Biochemist: The target is a YhcH/YjgK/YiaL family protein from Prolixibacteraceae, and the binder is a 66-residue minibinder. Here are the two starting sequences.
Target: MITDQLKTLYRYKALFPELYNYLLQNDINSLGFGKHEISDTLFVLVNEYETNTNDIDILENHLKYIDFQIILAGSEKVALADSYISMHKQYDNEADYELVKAYPFFLNFTKNSFMVFYPNEYHHPGIIANKPEKVKKIVFKIKI
Starting binder: SEAERIIKKAKEVEKRYKKQGLSPLNALLQLRALQKRAKKLKDPKERKRAAKELEKRFAAIGMNAD

A model of the two together, with the target as the first chain:
Amino acid sequence: MITDQLKTLYRYKALFPELYNYLLQNDINSLGFGKHEISDTLFVLVNEYETNTNDIDILENHLKYIDFQIILAGSEKVALADSYISMHKQYDNEADYELVKAYPFFLNFTKNSFMVFYPNEYHHPGIIANKPEKVKKIVFKIKI
Amino acid sequence: SEAERIIKKAKEVEKRYKKQGLSPLNALLQLRALQKRAKKLKDPKERKRAAKELEKRFAAIGMNAD
């Protein structure tokens, strides 16, 4: 897992070269909601949601794609774990997710920062940090 | 009615999940919140109608209603 500020993103260009070039050439704040295909190995999801405190011990995982998440507006907490207690929803190969029950730890996630989740880095974003608020988020999906 | 508002929101969650990239976990959490609201409806017929619609929306995103 990686968490850092967007202003330091240049440090990661060797890890994510296609994403880095896309961010240099495109204004992500102007992307419409929904899915945007960039290449055979990279797509972008633009979403908005309200933060809440529901089921914070249920975390998700992806096996086919790396999540590179950027908050464009608002703030949240993210529940995190590197292991789990039990399977809550078995892996769905078509949708590339599974849900687990875990004992999480928490990090703050604010605008102008990013988080990267590799396979088996369990996460539950969208948790209330200070107050319920709307979060606008962009998620780059990088094929493994 | 409150039941109709719950049903409308539940259909919006399915649409966002299937067409607009809402994550499976986020979709599940939103449907569970609507399920809690539906359980608080006082009219038994409206409560049953909302619960039945929510069951369909959970199934449409590949999940259980509990």
What does the site look like?

Structural biologist: It is a patch of strands and loops with mixed chemistry. Target residues Phe43, Leu45, Ile58 and Leu99 are greasy, Tyr49 and Tyr97 are aromatic, and Glu48, Asp55 and Glu60 are acidic. In the starting model, the binder's second helix supplies much of the contact. Its Leu25 lies against Glu60, Leu99 and His124, its Leu29 against Asn54, Asp55 and His124, and its Arg32 pairs with Asp55. No binding has been tested in a lab: the structures and the verdicts alike come from computation. Each variant is built on the working design, which changes only when a variant is predicted to bind better.

Biochemist: Start with binder Gly21, in the loop before helix 2. Its backbone hydrogen-bonds to target Asn47. Would Gly21Gln strengthen how the binder grips the target?

Structural biologist: No, the predicted grip weakens, so glycine stays. The model finds no reliable placement for the variant, so there are no new contacts to read. One possible reason is size: glutamine puts a side chain where glycine has none.

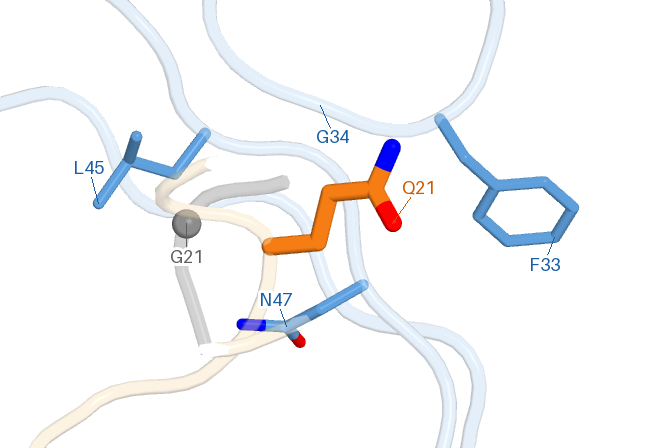
Close-up of Gly21Gln, with the old side chain in gray, the new one in orange and target residues Phe33, Gly34, Leu45 and Asn47 in blue. Throughout, dashed lines are the polar contacts of just the one model drawn; the text follows the consensus of the predictions, so the two can differ.

Biochemist: Two residues along the same loop, binder Ser23 only just reaches target Glu60. Give me a call on Ser23Lys: keep, cut, or indifferent?

Structural biologist: Cut; predicted binding is much worse. On charge alone, lysine near Glu60 sounds attractive, but the model can't place this variant with confidence. The contacts therefore don't explain the size of the loss.

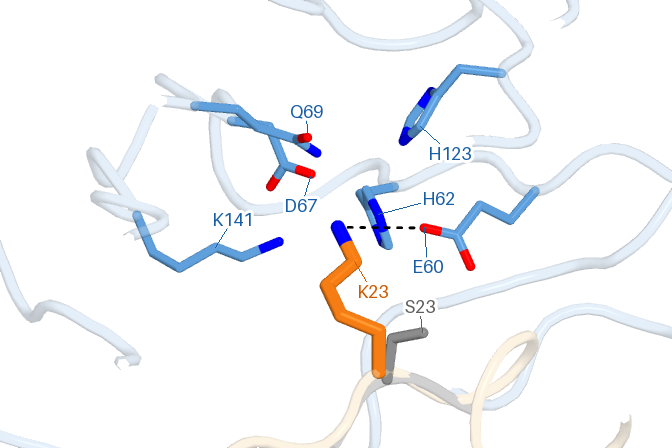
Close-up of Ser23Lys, with target residues including Glu60, His62, Asp67 and His123.

Biochemist: Now the loop at the binder's far end, where Met63 lies against target Tyr97. Does Met63Gly reduce binding to the target?

Structural biologist: Yes, the model expects weaker binding, and methionine stays. No trustworthy pose comes back, but the swap removes the whole greasy side chain that met Tyr97, which probably costs contact.

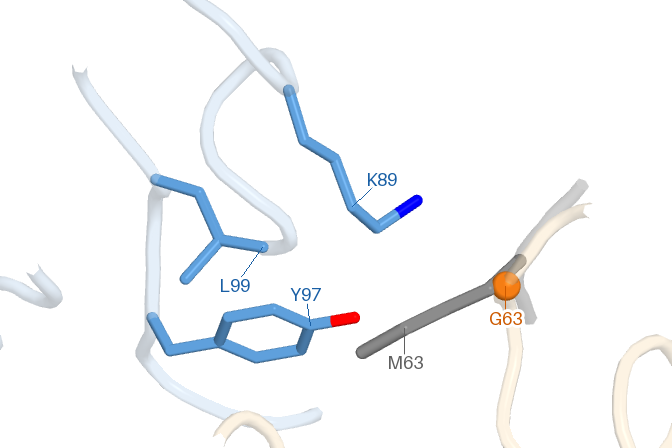
Close-up of Met63Gly beside target residues Lys89, Tyr97 and Leu99.

Biochemist: Back to binder Gly21 and its backbone hydrogen bond to target Asn47. Would a greasy side chain, Gly21Leu, strengthen the grip?

Structural biologist: No, it is predicted to weaken it. Again the pose is too uncertain to interpret. Polar glutamine and greasy leucine both lose here, so added bulk is a likelier problem than polarity.

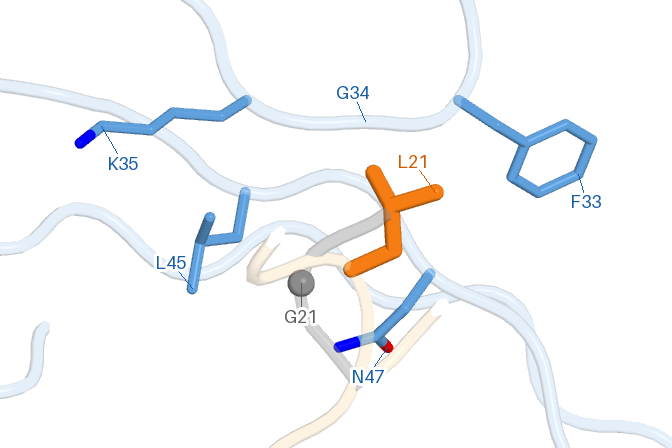
Close-up of Gly21Leu, with target residues Phe33, Gly34, Lys35, Leu45 and Asn47.

Biochemist: On helix 2, binder Arg32 forms a salt bridge with target Asp55 and a hydrogen bond to His88. Give me a call on Arg32Tyr.

Structural biologist: Cut; the predicted loss is large. The variant has no dependable pose, but tyrosine carries no positive charge to pair with Asp55, and that is the likely cost.

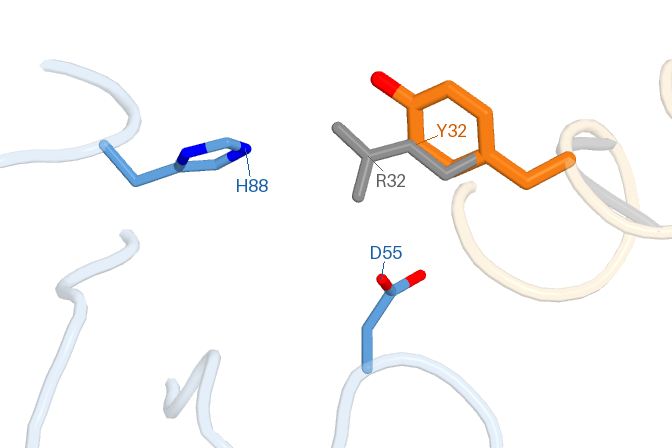
Close-up of Arg32Tyr, laid onto the earlier design's pose, with target residues Asp55 and His88.

Biochemist: One turn back on that helix, binder Leu29 touches target Asn54, Asp55 and His124. Does Leu29Val reduce binding?

Structural biologist: No, it increases it, by prediction, and Val29 enters the working design. Val29 itself touches only Asn54. Elsewhere, binder Gln20 now rests on Phe33, Leu22 on Tyr49, and Ser23 hydrogen-bonds to Glu60. The smaller side chain may let the binder settle differently, though that is an inference.

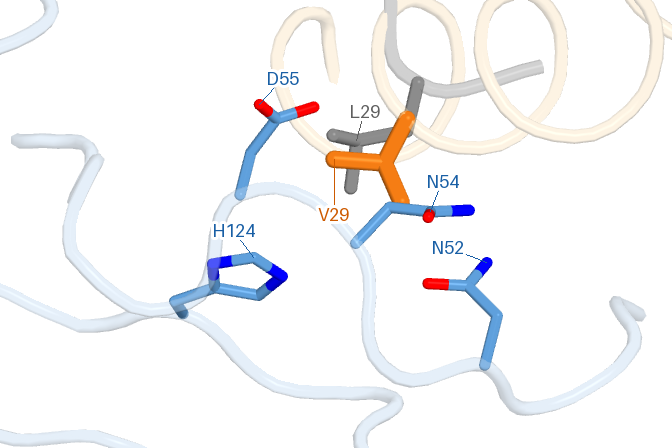
Close-up of Leu29Val, with target residues Asn52, Asn54, Asp55 and His124.

Biochemist: In this new working design, binder Gly21 still makes its backbone hydrogen bond to target Asn47. Would Gly21Arg strengthen the grip?

Structural biologist: No, predicted binding stays roughly where it was, and the working design keeps glycine. Arg21 lies against Phe33, while Gln20 moves from Phe33 to Lys35. The Leu22 contact with Tyr49 and the Ser23 hydrogen bond to Glu60 disappear. The long side chain's new contact may roughly pay for those losses.

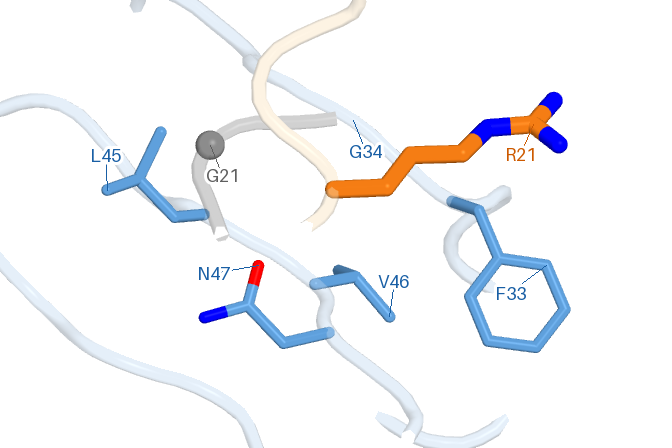
Close-up of Gly21Arg, with target residues Phe33, Gly34, Leu45, Val46 and Asn47.

Biochemist: A double variant on helix 2: Pro24Ala+Arg32Lys. Binder Pro24 sits on target Tyr97, and Arg32 lies along Asp55 in a salt bridge. Keep, cut, or indifferent?

Structural biologist: Indifferent; predicted binding is flat, and neither swap is carried forward. Ala24 still meets Tyr97, and Lys32 still pairs with Asp55. That fits the idea that position 32 needs a positive charge, which lysine has and tyrosine lacks.

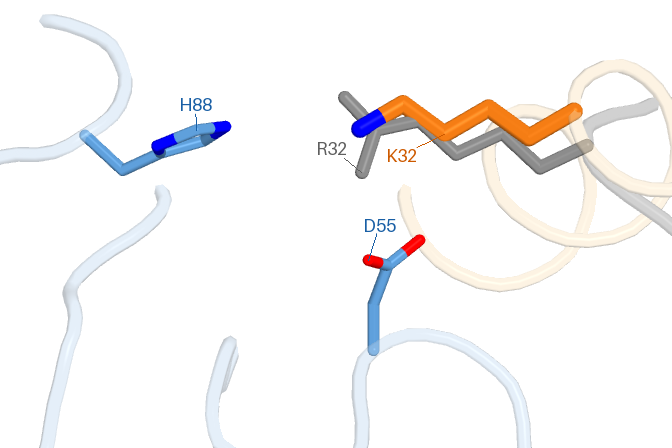
Close-up of Arg32Lys, with target residues Asp55 and His88.

Biochemist: Another pair, Val29Ala+Met63Gln. Binder Val29 touches target Asn54, and Met63 touches Lys89 and Tyr97. Does this reduce binding?

Structural biologist: Yes, it is predicted to reduce it, so both original residues stay. Ala29 only grazes Asn52 and Asn54, and Gln63 only grazes Lys89. Arg16 and Leu22 pick up Asn47, and Pro24 picks up Glu60, but Gly21 loses its hydrogen bond to Asn47. Trimming greasy surface at both positions may be the cost; the pair can't say which swap matters more.

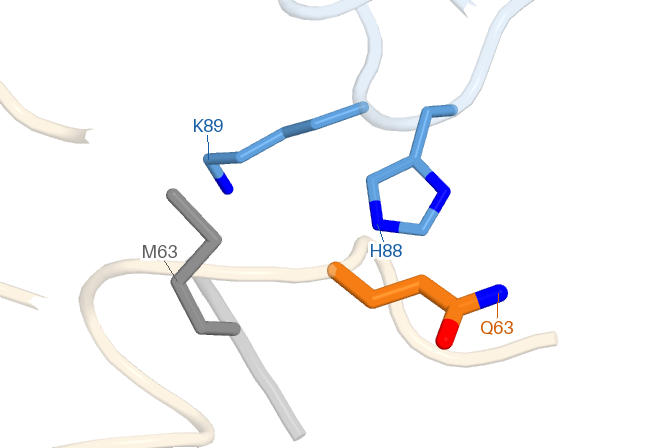
Close-up of Met63Gln, with the old binder laid onto the new pose and target residues His88 and Lys89.

Biochemist: On helix 1, binder Arg16 forms a salt bridge with target Glu48. Would Arg16Glu strengthen the grip?

Structural biologist: No, the model has it weakening. Glu16 holds no steady contact with the target, and the Leu22 contact with Tyr49 and the Ser23 hydrogen bond to Glu60 go too. The plain inference is repulsion, since this sets one negative charge near another.

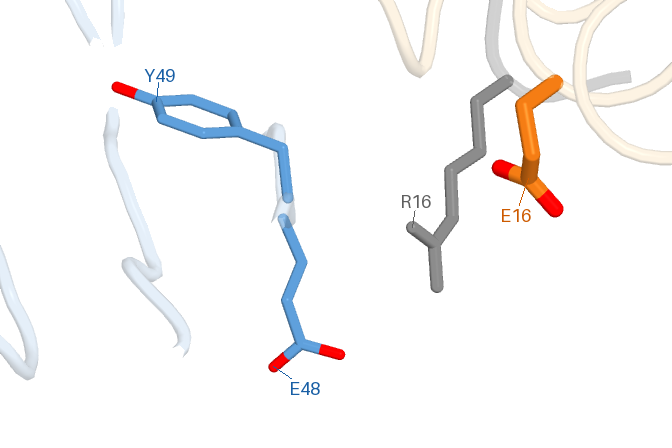
Close-up of Arg16Glu, with target residues Glu48 and Tyr49.

Biochemist: At the greasy center of helix 2, binder Leu25 covers target Ile58, Leu59, Glu60, Leu99 and His124. Give me a call on Leu25Val.

Structural biologist: Keep; binding is predicted to improve, and Val25 joins the working design. It holds all those contacts except Leu59, and its backbone now hydrogen-bonds to Glu60. Leu28 gains Ile58, while Asn26 leaves Tyr49 and Gln30 loses a hydrogen bond to the backbone of Glu50. A smaller greasy residue seems to suit this spot.

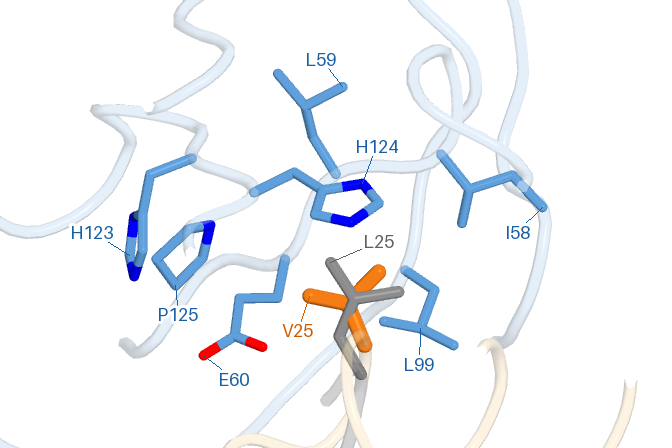
Close-up of Leu25Val, with target residues including Ile58, Glu60, Leu99 and His124.

Biochemist: In the loop, binder Gln20 rests on target Gly34, and its backbone hydrogen-bonds to Asn47. Does Gln20Tyr reduce binding?

Structural biologist: No, predicted binding holds, without a gain, so glutamine stays. Tyr20 lies against Phe33 and Asn47, but the backbone hydrogen bonds to Asn47 from positions 20 and 21 are both gone. The aromatic contact may offset that loss.

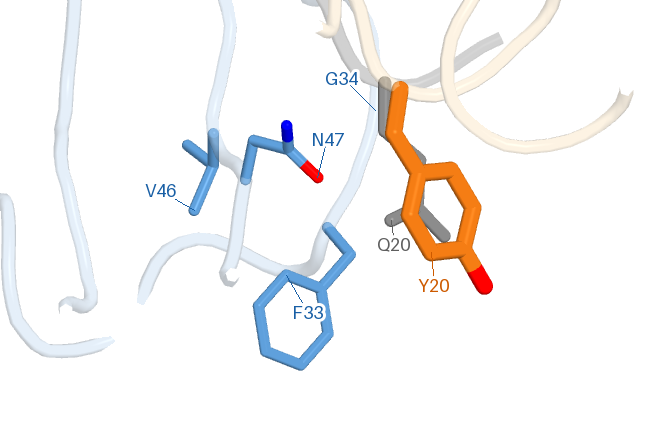
Close-up of Gln20Tyr, with target residues Phe33, Gly34, Val46 and Asn47.

Biochemist: Next to Val25, binder Asn26 uses its side chain to hydrogen-bond to the backbone of target Pro125. Would Asn26Glu strengthen the grip?

Structural biologist: No, the model predicts a much weaker one. Glu26 turns up against Tyr49 instead, and the hydrogen bond to Pro125 is lost. Val25 and Leu28 also leave Ile58. Losing asparagine's polar contact is the likeliest reason, though the shifts around it may add to the cost.

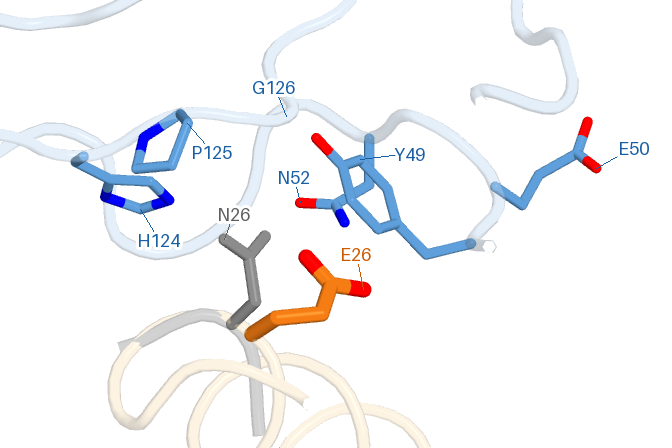
Close-up of Asn26Glu, with target residues including Tyr49, Glu50, Pro125 and Gly126.

Biochemist: Now Arg16Asn+Leu22Ile. In the current model, binder Arg16 hydrogen-bonds to the backbone of target Glu48, and Leu22 sits on Tyr49. Keep, cut, or indifferent?

Structural biologist: Keep; predicted binding improves, and both swaps enter the working design. Asn16 lies against Phe33, while Ile22 only brushes Asn47, Glu48 and Tyr49. Lys19 gains Phe33 and a backbone-to-backbone hydrogen bond with Lys35, and Gln20 shifts from Gly34 to Lys35. Those new contacts may explain the gain, but the two swaps came together, so neither earns the credit alone.

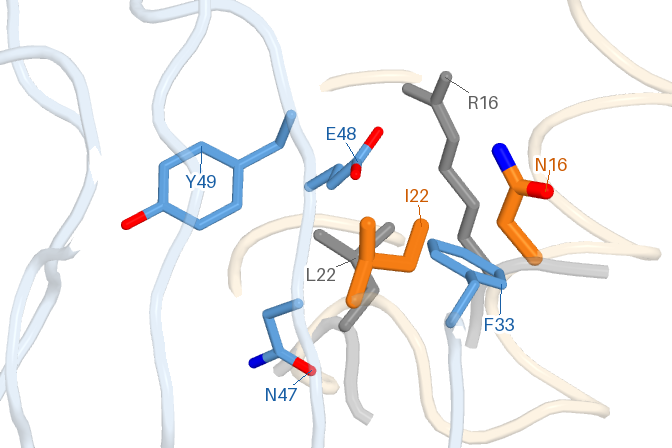
Close-up of Arg16Asn and Leu22Ile, with target residues Phe33, Asn47, Glu48 and Tyr49.

Biochemist: Next, Val25Lys+Ile61Leu. Binder Val25 covers target Ile58, Glu60, Leu99 and His124, with its backbone bonded to Glu60. Ile61, on helix 3, is only marginally near Tyr97. Does this reduce binding?

Structural biologist: Yes, and the predicted drop is large. The model gives no firm pose. A charged lysine is a poor match for greasy Ile58 and Leu99, which may be the main trouble, but Ile61Leu was never tried alone.

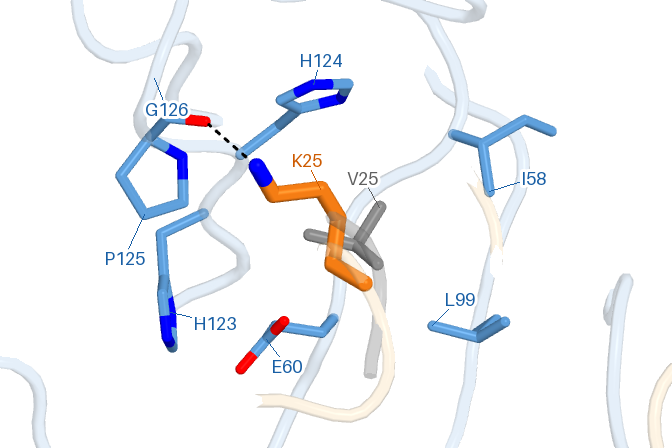
Close-up of Val25Lys, with target residues including Ile58, Glu60, Leu99 and His124.

Biochemist: Then Gly21Thr+Asn26Trp. Binder Gly21 now shares a backbone-to-backbone hydrogen bond with target Glu48, and Asn26 still holds the backbone of Pro125. Would this strengthen the grip?

Structural biologist: No, it is predicted to be far weaker. Thr21 lies against Gly34 with its backbone bonded to Asn47, and Trp26 covers Tyr49. Tyr17 gains Tyr97, and Met63 gains Leu99. Against that, the Pro125 hydrogen bond goes, as do the Phe33 contacts of Asn16 and Lys19 and the Lys19 bond to Lys35. As with glutamate, a contact with Tyr49 doesn't seem to replace asparagine's hydrogen bond, though Gly21Thr may share the blame.

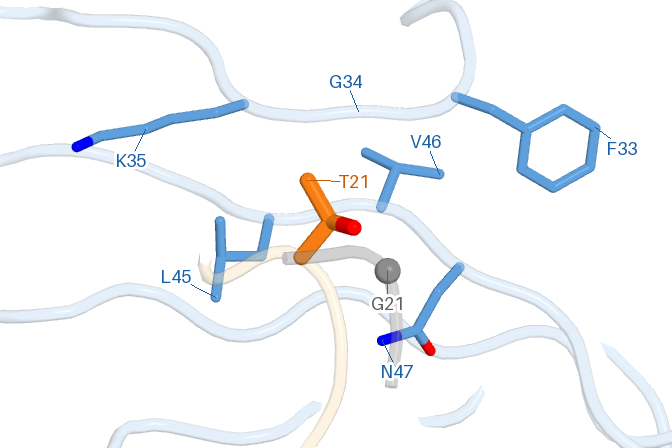
Close-up of Gly21Thr, with target residues including Phe33, Gly34, Glu48's neighbor Asn47, and Leu45.

Biochemist: And Leu28Gln+Asp66Asn? Binder Leu28, on helix 2, rests on target Ile58, and Asp66, at the chain's end, hardly reaches His88. Give me a call.

Structural biologist: Cut; predicted binding worsens. Gln28 hydrogen-bonds to His88 but gives up Ile58, and Asn66 has no lasting contact. Gln20 and Ile22 gain contacts with Asn47, yet Asn16 and Lys19 again lose Phe33, and Lys19 loses Lys35. Swapping a greasy side chain for a polar one beside Ile58 is a plausible cause, but the pair doesn't isolate it.

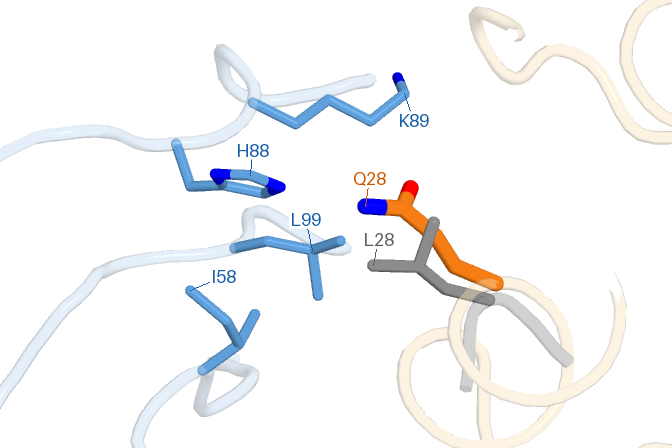
Close-up of Leu28Gln, with target residues Ile58, His88, Lys89 and Leu99.

Biochemist: That was the last variant. Where does the working design end up?

Structural biologist: The Arg16Asn+Leu22Ile variant is the overall best. It also carries Leu29Val and Leu25Val, and it is predicted to bind much more strongly than the starting design.
Final binder: SEAERIIKKAKEVEKNYKKQGISPVNALVQLRALQKRAKKLKDPKERKRAAKELEKRFAAIGMNAD

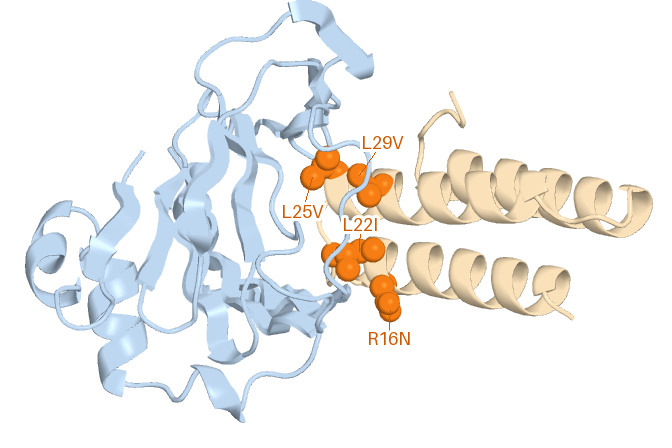
The whole final complex, with the target in pale blue, the binder in pale orange and the side chains that differ from the start as orange spheres.

Biochemist: So what does this target want from a binder?

Structural biologist: The predictions favor a compact, greasy stretch on helix 2. Valine at 25 covers Ile58 and Leu99, where leucine is predicted to be weaker and lysine, tested with a second swap, much weaker. Valine also beats leucine at 29, while alanine there did poorly alongside Met63Gln. Leucine at 28 looks worth keeping against Ile58, though its one test was also a double.

Biochemist: And the polar positions?

Structural biologist: Keep a positive charge at 32 for Asp55: lysine matches arginine, and tyrosine loses badly. Keep asparagine at 26 for the backbone of Pro125, since both replacements lost that bond and fared much worse. At 16, avoid a negative charge near Glu48; asparagine does well there, at least together with Ile22.

Biochemist: What about the loops?

Structural biologist: Leave glycine at 21, where no side chain tried is predicted to help and only arginine breaks even. Leave serine at 23, because lysine is costly for reasons the contacts don't show. Position 20 tolerates glutamine or tyrosine. At 63, keep methionine's greasy reach to Tyr97: glycine is predicted to be worse, and so is glutamine in its paired test. All of this is what the model favors, and whether any of these designs really binds is still unknown.